# Designing an antibody against a CdiI immunity protein

The target was a CdiI immunity protein domain-containing protein from Pseudidiomarina, possibly a single domain of it: MTESTNEEQYERLWLRISRAFFKSDPMNTGCQENECFDEYERIADAATHYVLEGSSEAQAVRQALEDSFGDWVTDDNVAAVMDYLRA

The starting antibody Fv had these heavy and light chains: VH: QVQLQESGPGLVKPSETLSVTCTVSGGSITDSDFGWGWIRQPPGKGLEWIGSIDFREKPHYNPSLKSRVTISVDTSKNQFSLKLSSVTAADTAVYYCARMPNPWELYKPLDNEDDGEHWGQGTLVTVSS VL: DIQMTQSPSTLSASVGDSVTITCRASQSIYSLLAWYQQKPGKAPKLLIYKASNLLSGVPSRFSGSGSGTEFTLTISSLQPDDFATYYCQQSFRRLLTFGQGTKLEIK

The predicted pose of the binder on its target:
Amino acid sequence: MTESTNEEQYERLWLRISRAFFKSDPMNTGCQENECFDEYERIADAATHYVLEGSSEAQAVRQALEDSFGDWVTDDNVAAVMDYLRA
Amino acid sequence: QVQLQESGPGLVKPSETLSVTCTVSGGSITDSDFGWGWIRQPPGKGLEWIGSIDFREKPHYNPSLKSRVTISVDTSKNQFSLKLSSVTAADTAVYYCARMPNPWELYKPLDNEDDGEHWGQGTLVTVSS
Amino acid sequence: DIQMTQSPSTLSASVGDSVTITCRASQSIYSLLAWYQQKPGKAPKLLIYKASNLLSGVPSRFSGSGSGTEFTLTISSLQPDDFATYYCQQSFRRLLTFGQGTKLEIK
Repeated sequence: MTESTNEEQYERLWLRISRAFFKSDPMNTGCQENECFDEYERIADAATHYVLEGSSEAQAVRQALEDSFGDWVTDDNVAAVMDYLRA
Repeated sequence: QVQLQESGPGLVKPSETLSVTCTVSGGSITDSDFGWGWIRQPPGKGLEWIGSIDFREKPHYNPSLKSRVTISVDTSKNQFSLKLSSVTAADTAVYYCARMPNPWELYKPLDNEDDGEHWGQGTLVTVSS
Repeated sequence: DIQMTQSPSTLSASVGDSVTITCRASQSIYSLLAWYQQKPGKAPKLLIYKASNLLSGVPSRFSGSGSGTEFTLTISSLQPDDFATYYCQQSFRRLLTFGQGTKLEIK
């Protein structure tokens, strides 16, 4: 496989995961004026890397959410993302 | 089909708040496939993205403007608005509103105007005493 | 955020020429780059999305290529209607950024 194939794999996976986070908003995050942060893009980067390193998509999503939200992450939060990711 | 129209004052005094509203017709601002953005262009200069807001009313702002920008939505009027506080002459620009497809929608061919992005015609806002 | 650098800032050419405009990203944006054309007094128009996909109705003399950090817009056999300012814009991150623009002028 070439390096361009790896970049194509990352792009496709990142878009799928980003869409799933965006559509589900599993942590029901808000953006306040002047404190707005695109948290799910950063979390999707992490999840994408976990998948490419060998994690299942569900494990990657969970770990990426836990990296940012810790013990607040529930099975329902992960399931909400996975519903969009499987679709 | 989809049309975007900016409205607001053409003149704002320094230190005051610039306010522009975009009215969307022929499409819904609650469409989750698009973002709703503000872009400005000082006379003779390039394009600068100010910020965007999604269907859940969650904004994303240009970091260089973030402390002064508020973007909001009025879903009942199918409008979204820009407020830029503490303006100076450097904020004089044509202000555009735009509908932009989210990145994952770019996997589909953009075959007609309803699939892609649309810009308003722009409105000049001058900051002057 | 992701910086987009266009070159050249100004390009002079004649009808019938072929020209190339380059856009460089400060980090990989994969293929998620758009090209816009803007004429004086008008809003920008999208020409190319996802680096190389022509929007419907855009003449085939326009082509885009690149991925990662280096992208090009090529206009073959320039027509009078092509003299305008061109912008690249990354669509990888929601914190959108435009290149500074390239003004294509008639020689």

The site spanned helices and adjoining loops. The heavy chain gathered around target Phe22, Lys23 and Asp25, while the light chain met target Trp14 and the acidic Glu11, Glu41 and Asp45. Numbering is sequential along each chain, and antibody residues are labelled heavy or light. All structures and binding effects here were computed, not measured.

Each design was built from the best one so far, the working design, and compared with it.

## The light chain loops and the heavy chain rim

The first design put arginine in place of heavy Tyr61, arginine in place of light Ser31 and tyrosine in place of light Phe92. Predicted affinity was lower. Light Ser31 had hydrogen-bonded to target Glu11, light Phe92 had rested on target Trp14, and heavy Tyr61 had only grazed the surface. The variant could not be placed reliably, leaving the cause unclear.

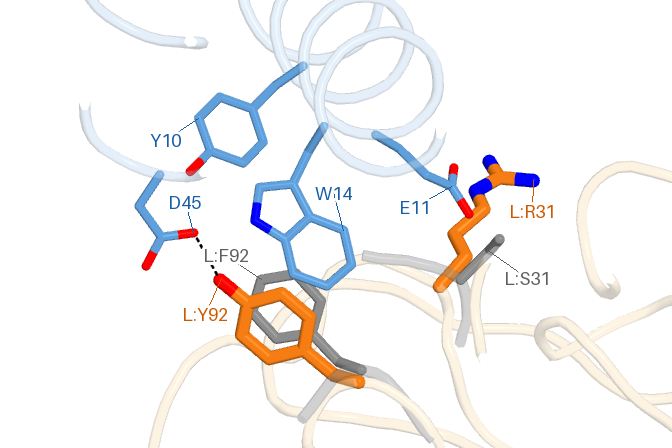
Tyrosine in place of light Phe92 and arginine in place of light Ser31 near target Glu11 and Trp14, with old side chains gray, new ones orange and target residues blue. Each close-up shows one of several predicted models, with close polar atoms joined by dashes; the discussion ignores those that don't recur across predictions.

Tyrosine in place of heavy Pro59, with methionine in place of light Phe92, was predicted to be severely damaging. No dependable binding geometry emerged. Losing the ring against target Trp14 may have hurt, as might losing a proline that had no stable target contact but could have stiffened its loop.

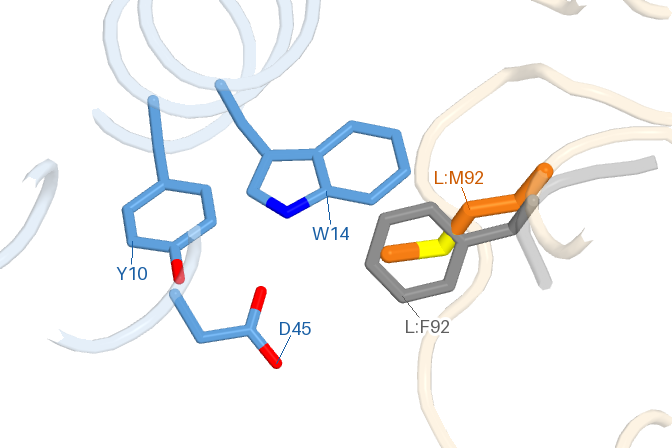
Methionine in place of light Phe92, beside target Tyr10, Trp14 and Asp45.

With leucine in place of heavy Ser32 and asparagine in place of light Arg94, predicted affinity was much lower. The serine had hydrogen-bonded to target Lys23, and the arginine had touched target Phe22 and formed a salt bridge with target Glu41. The new contacts were uncertain, but leucine's side chain cannot hydrogen-bond and asparagine carries no charge.

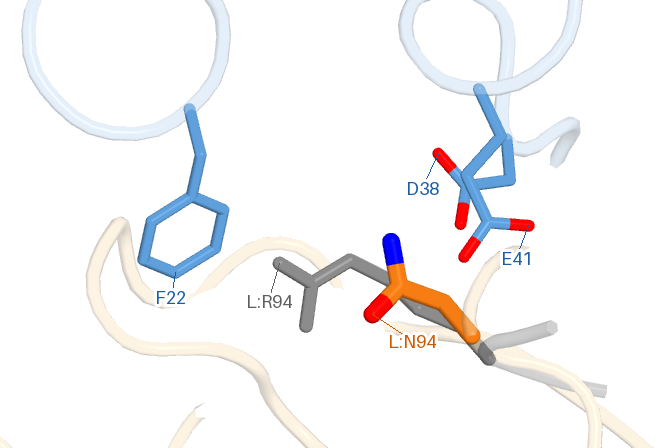
Asparagine in place of light Arg94, overlaid on the working design near target Phe22, Asp38 and Glu41.

Lysine in place of heavy Arg56, leucine in place of heavy Asn102 and phenylalanine in place of light Leu95 were together predicted to be neutral, and were not kept. Lysine preserved the salt bridge to target Asp25 but lost arginine's packing and backbone hydrogen bond with target Phe22. The new leucine settled against that ring, perhaps compensating. Light position 95 made no lasting contact either way.

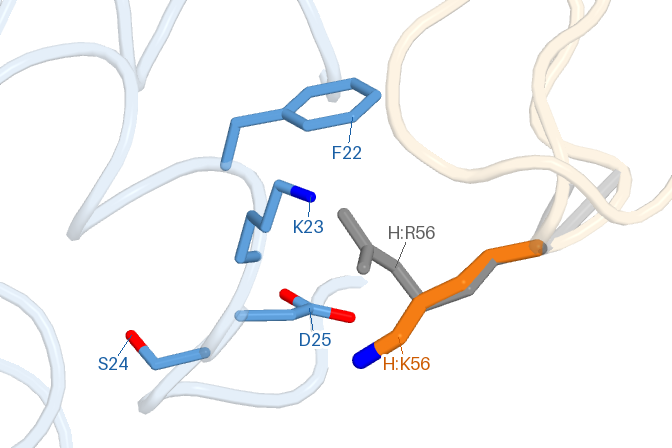
Lysine in place of heavy Arg56, near target Phe22 and Asp25.

Threonine in place of light Arg93 and serine in place of light Arg94 were predicted to be strongly deleterious. The arginines had paired with target Asp45 and Glu41, respectively. The model gave no trustworthy arrangement, but short, uncharged side chains probably served this acidic patch poorly.

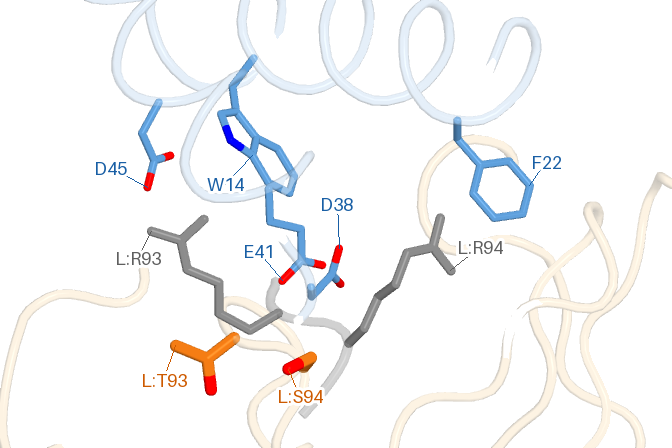
Threonine and serine in place of light Arg93 and Arg94, overlaid on the working design near target Glu41 and Asp45.

Next came tyrosine in place of heavy Lys58 and valine in place of light Arg93, and predicted affinity was far lower. The lysine had merely brushed the target, so losing the arginine's salt bridge to target Asp45 seemed the likelier cause, although the variant's placement was unresolved. The starting antibody remained the working design.

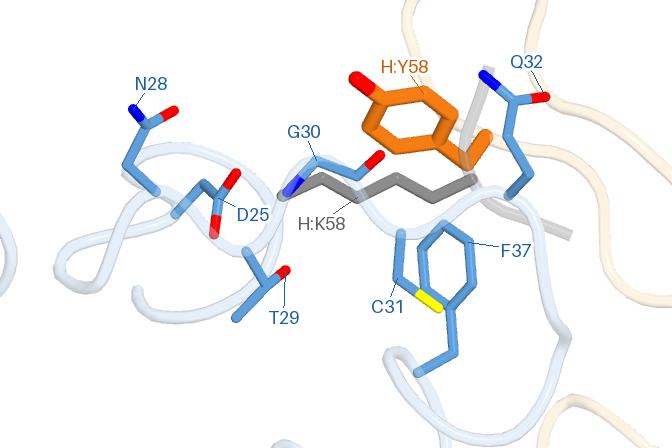
Tyrosine in place of heavy Lys58, near target Asp25, Asn28 and Gly30.

## In and behind the heavy chain loops

Serine in place of heavy Gly35 and phenylalanine in place of heavy Trp36 were predicted to be beneficial, and both entered the working design. Neither position held a stable target contact before or after, suggesting an indirect effect on loop shape. Heavy Glu105 gained salt bridges to target Arg19 and Lys23, heavy Tyr107 traded target Arg12 for Arg19, and heavy Asp54 and Phe55 left target Phe22.

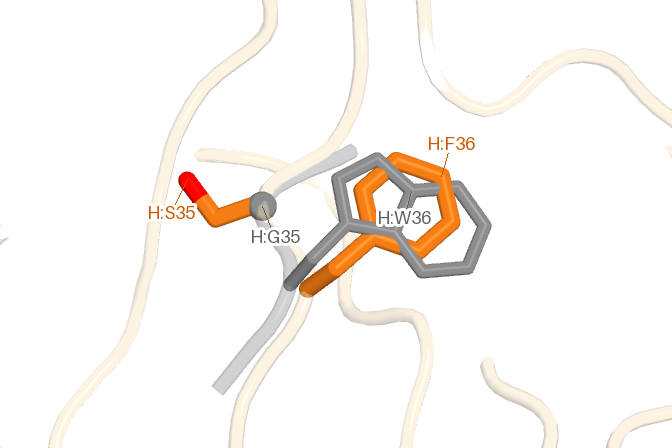
Serine in place of heavy Gly35 and phenylalanine in place of heavy Trp36, with no target residue near enough to show.

Glutamate in place of heavy Tyr107, with glutamine in place of light Ser91, gave higher predicted affinity, and both were carried forward. The contacts did not readily explain this. Glutamate still touched target Leu15 but sat near the like-charged target Glu11, and glutamine made no persistent contact. Heavy Asp54 and Phe55 returned to target Phe22, while heavy Glu105 lost its salt bridges.

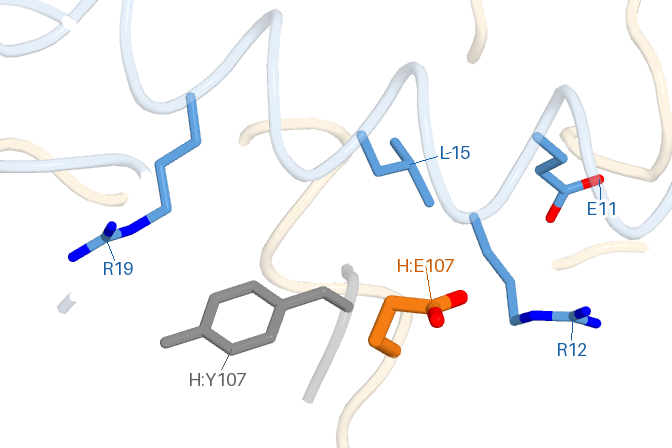
Glutamate in place of heavy Tyr107, among target Glu11, Arg12, Leu15 and Arg19.

## Around target Phe22 and Trp14

Leucine in place of heavy Phe55 and tryptophan in place of light Phe92 were predicted to be damaging. Leucine lost the contact with target Phe22, while the larger tryptophan reached target Tyr10 as well as Trp14. The antibody shifted, and a salt bridge between heavy Lys58 and target Asp25 disappeared. Either substitution could have disturbed the fit.

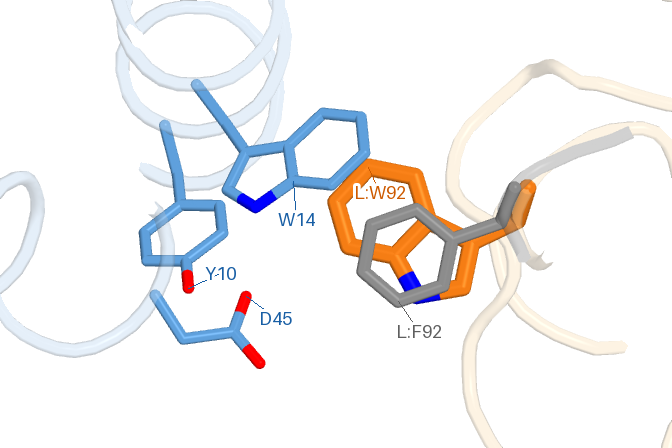
Tryptophan in place of light Phe92, beside target Tyr10, Trp14 and Asp45.

Another design combined lysine in place of heavy Arg56 with serine in place of light Gln91. Its predicted affinity was lower. Lysine retained the salt bridge to target Asp25, and neither residue at light position 91 engaged the target, so the contacts offered little explanation. Glutamine may have supported its loop, or lysine may have carried a cost that was masked in the earlier neutral design.

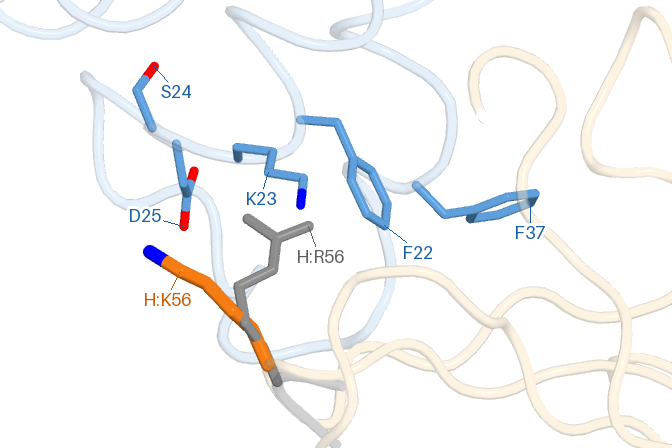
Lysine in place of heavy Arg56, near target Phe22, Asp25 and Phe37.

Glycine in place of heavy Asp33 and tyrosine in place of light Phe92 were predicted to be tolerated, with no net gain, so the working design stood. Glycine gave up a salt bridge to target Lys23. Tyrosine stayed against target Trp14 and added a hydrogen bond to target Asp45, which may have balanced the loss.

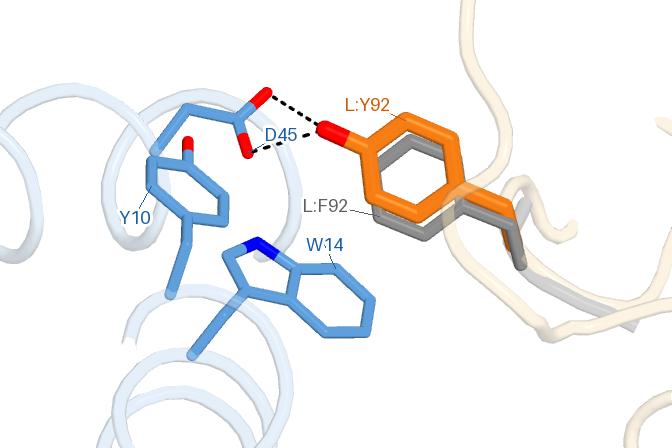
Tyrosine in place of light Phe92, beside target Tyr10, Trp14 and Asp45.

With valine in place of heavy Trp104 and leucine in place of light Lys50, predicted affinity was far lower. Tryptophan had lain across target Ser18, Arg19 and Phe22, whereas the lysine had scarcely reached target Glu11. The new complex could not be modelled with confidence, but a small valine probably could not cover the same surface as the broad ring.

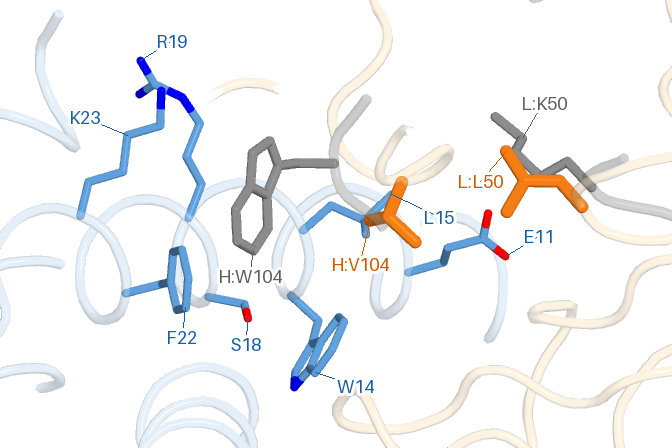
Valine in place of heavy Trp104 and leucine in place of light Lys50, overlaid on the working design near target Glu11, Arg19 and Phe22.

## Along the target helices

Leucine in place of heavy Asn102, valine in place of light Ile29 and leucine in place of light Tyr30 were predicted to be advantageous, and all joined the working design. Heavy Leu102 pressed against target Phe22, which asparagine had only skimmed, a plausible gain in nonpolar packing. Light Leu30 kept target Tyr10 and Glu11 but let go of Glu7, and light position 29 remained without a stable contact. Heavy Lys58 also gained contact with target Cys31 and Cys36. No single substitution could be credited.

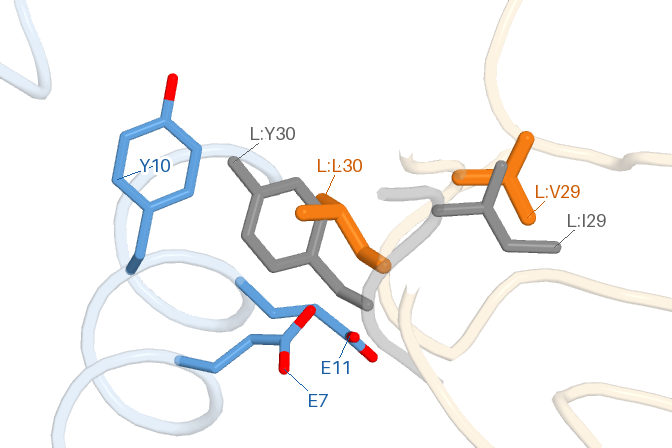
Leucine in place of light Tyr30 and valine in place of light Ile29, near target Glu7, Tyr10 and Glu11.

Threonine in place of heavy Asp54, with leucine in place of light Arg93, was predicted to be highly deleterious. Leucine still touched target Glu41 and removed a positive charge near target Arg42, but forfeited the salt bridge to target Asp45. The antibody moved, and heavy positions 54 to 56 all lost their packing against target Phe22. Both losses may have contributed.

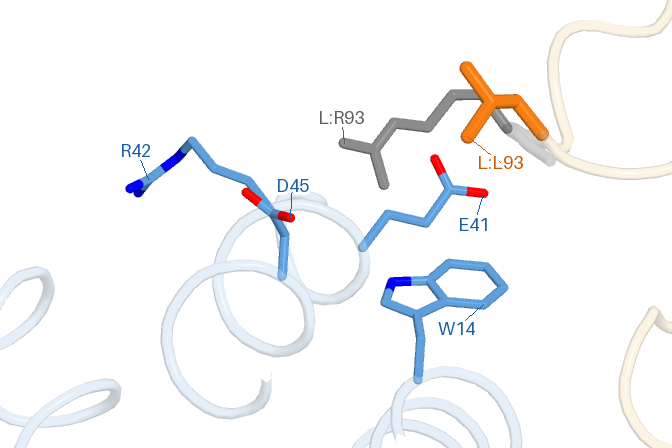
Leucine in place of light Arg93, near target Glu41, Arg42 and Asp45.

Asparagine in place of heavy Leu102 and tyrosine in place of heavy Glu107 restored two starting residues, and predicted affinity was lower. Tyrosine hydrogen-bonded to target Arg12 and removed the negative charge near target Glu11, but asparagine lost hold of target Phe22. That suggested the leucine's packing mattered, though the paired change did not isolate it.

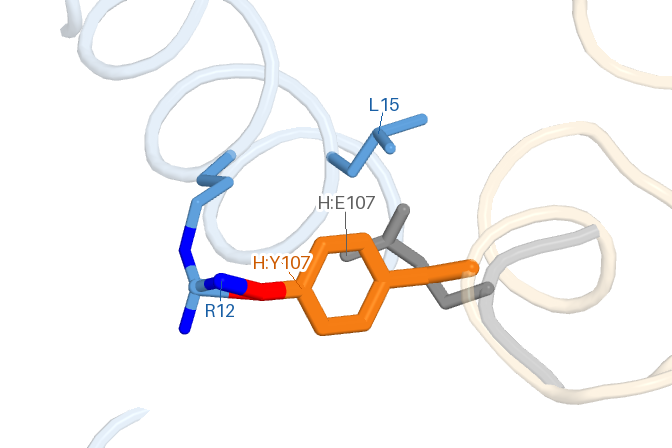
Tyrosine in place of heavy Glu107, beside target Arg12 and Leu15.

## The whole interface

The best design carried heavy Ser35, Phe36, Leu102 and Glu107 with light Val29, Leu30 and Gln91. Its predicted affinity was much higher than the starting antibody's, and its interface was modelled with confidence.

Its sequences were: VH: QVQLQESGPGLVKPSETLSVTCTVSGGSITDSDFSFGWIRQPPGKGLEWIGSIDFREKPHYNPSLKSRVTISVDTSKNQFSLKLSSVTAADTAVYYCARMPLPWELEKPLDNEDDGEHWGQGTLVTVSS VL: DIQMTQSPSTLSASVGDSVTITCRASQSVLSLLAWYQQKPGKAPKLLIYKASNLLSGVPSRFSGSGSGTEFTLTISSLQPDDFATYYCQQQFRRLLTFGQGTKLEIK

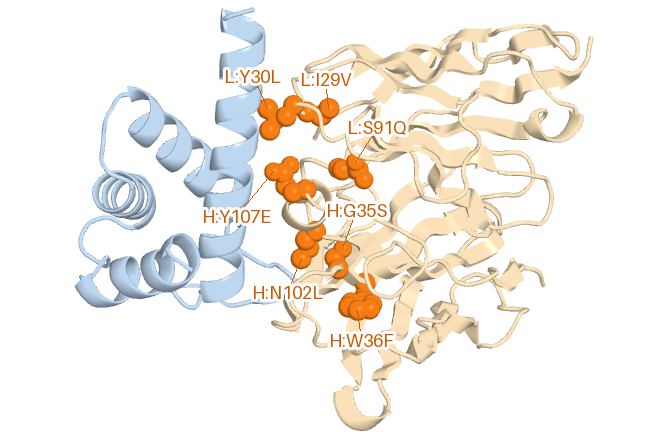
The final complex, with the target pale blue, the antibody pale orange and side chains that differ from the start as orange spheres.

The predictions favored aromatic and nonpolar side chains around target Phe22, supplied by heavy Trp104, Phe55 and Leu102. Against target Trp14 they favored phenylalanine at light position 92, with tyrosine tolerated in one combination. The target's acidic residues were best met by long, positive side chains: light Arg93 at Asp45, light Arg94 at Asp38 and Glu41, and heavy Arg56 and Lys58 at Asp25. Heavy Ser32 and Asp33 gave target Lys23 polar partners, and the serine and phenylalanine pair at heavy positions 35 and 36 appeared to help indirectly.

The predictions argued against removing the charge of light Arg93 or Arg94, shrinking heavy Trp104, or putting methionine or tryptophan at light position 92. Each of those substitutions came with another, so the individual warnings remain inferences.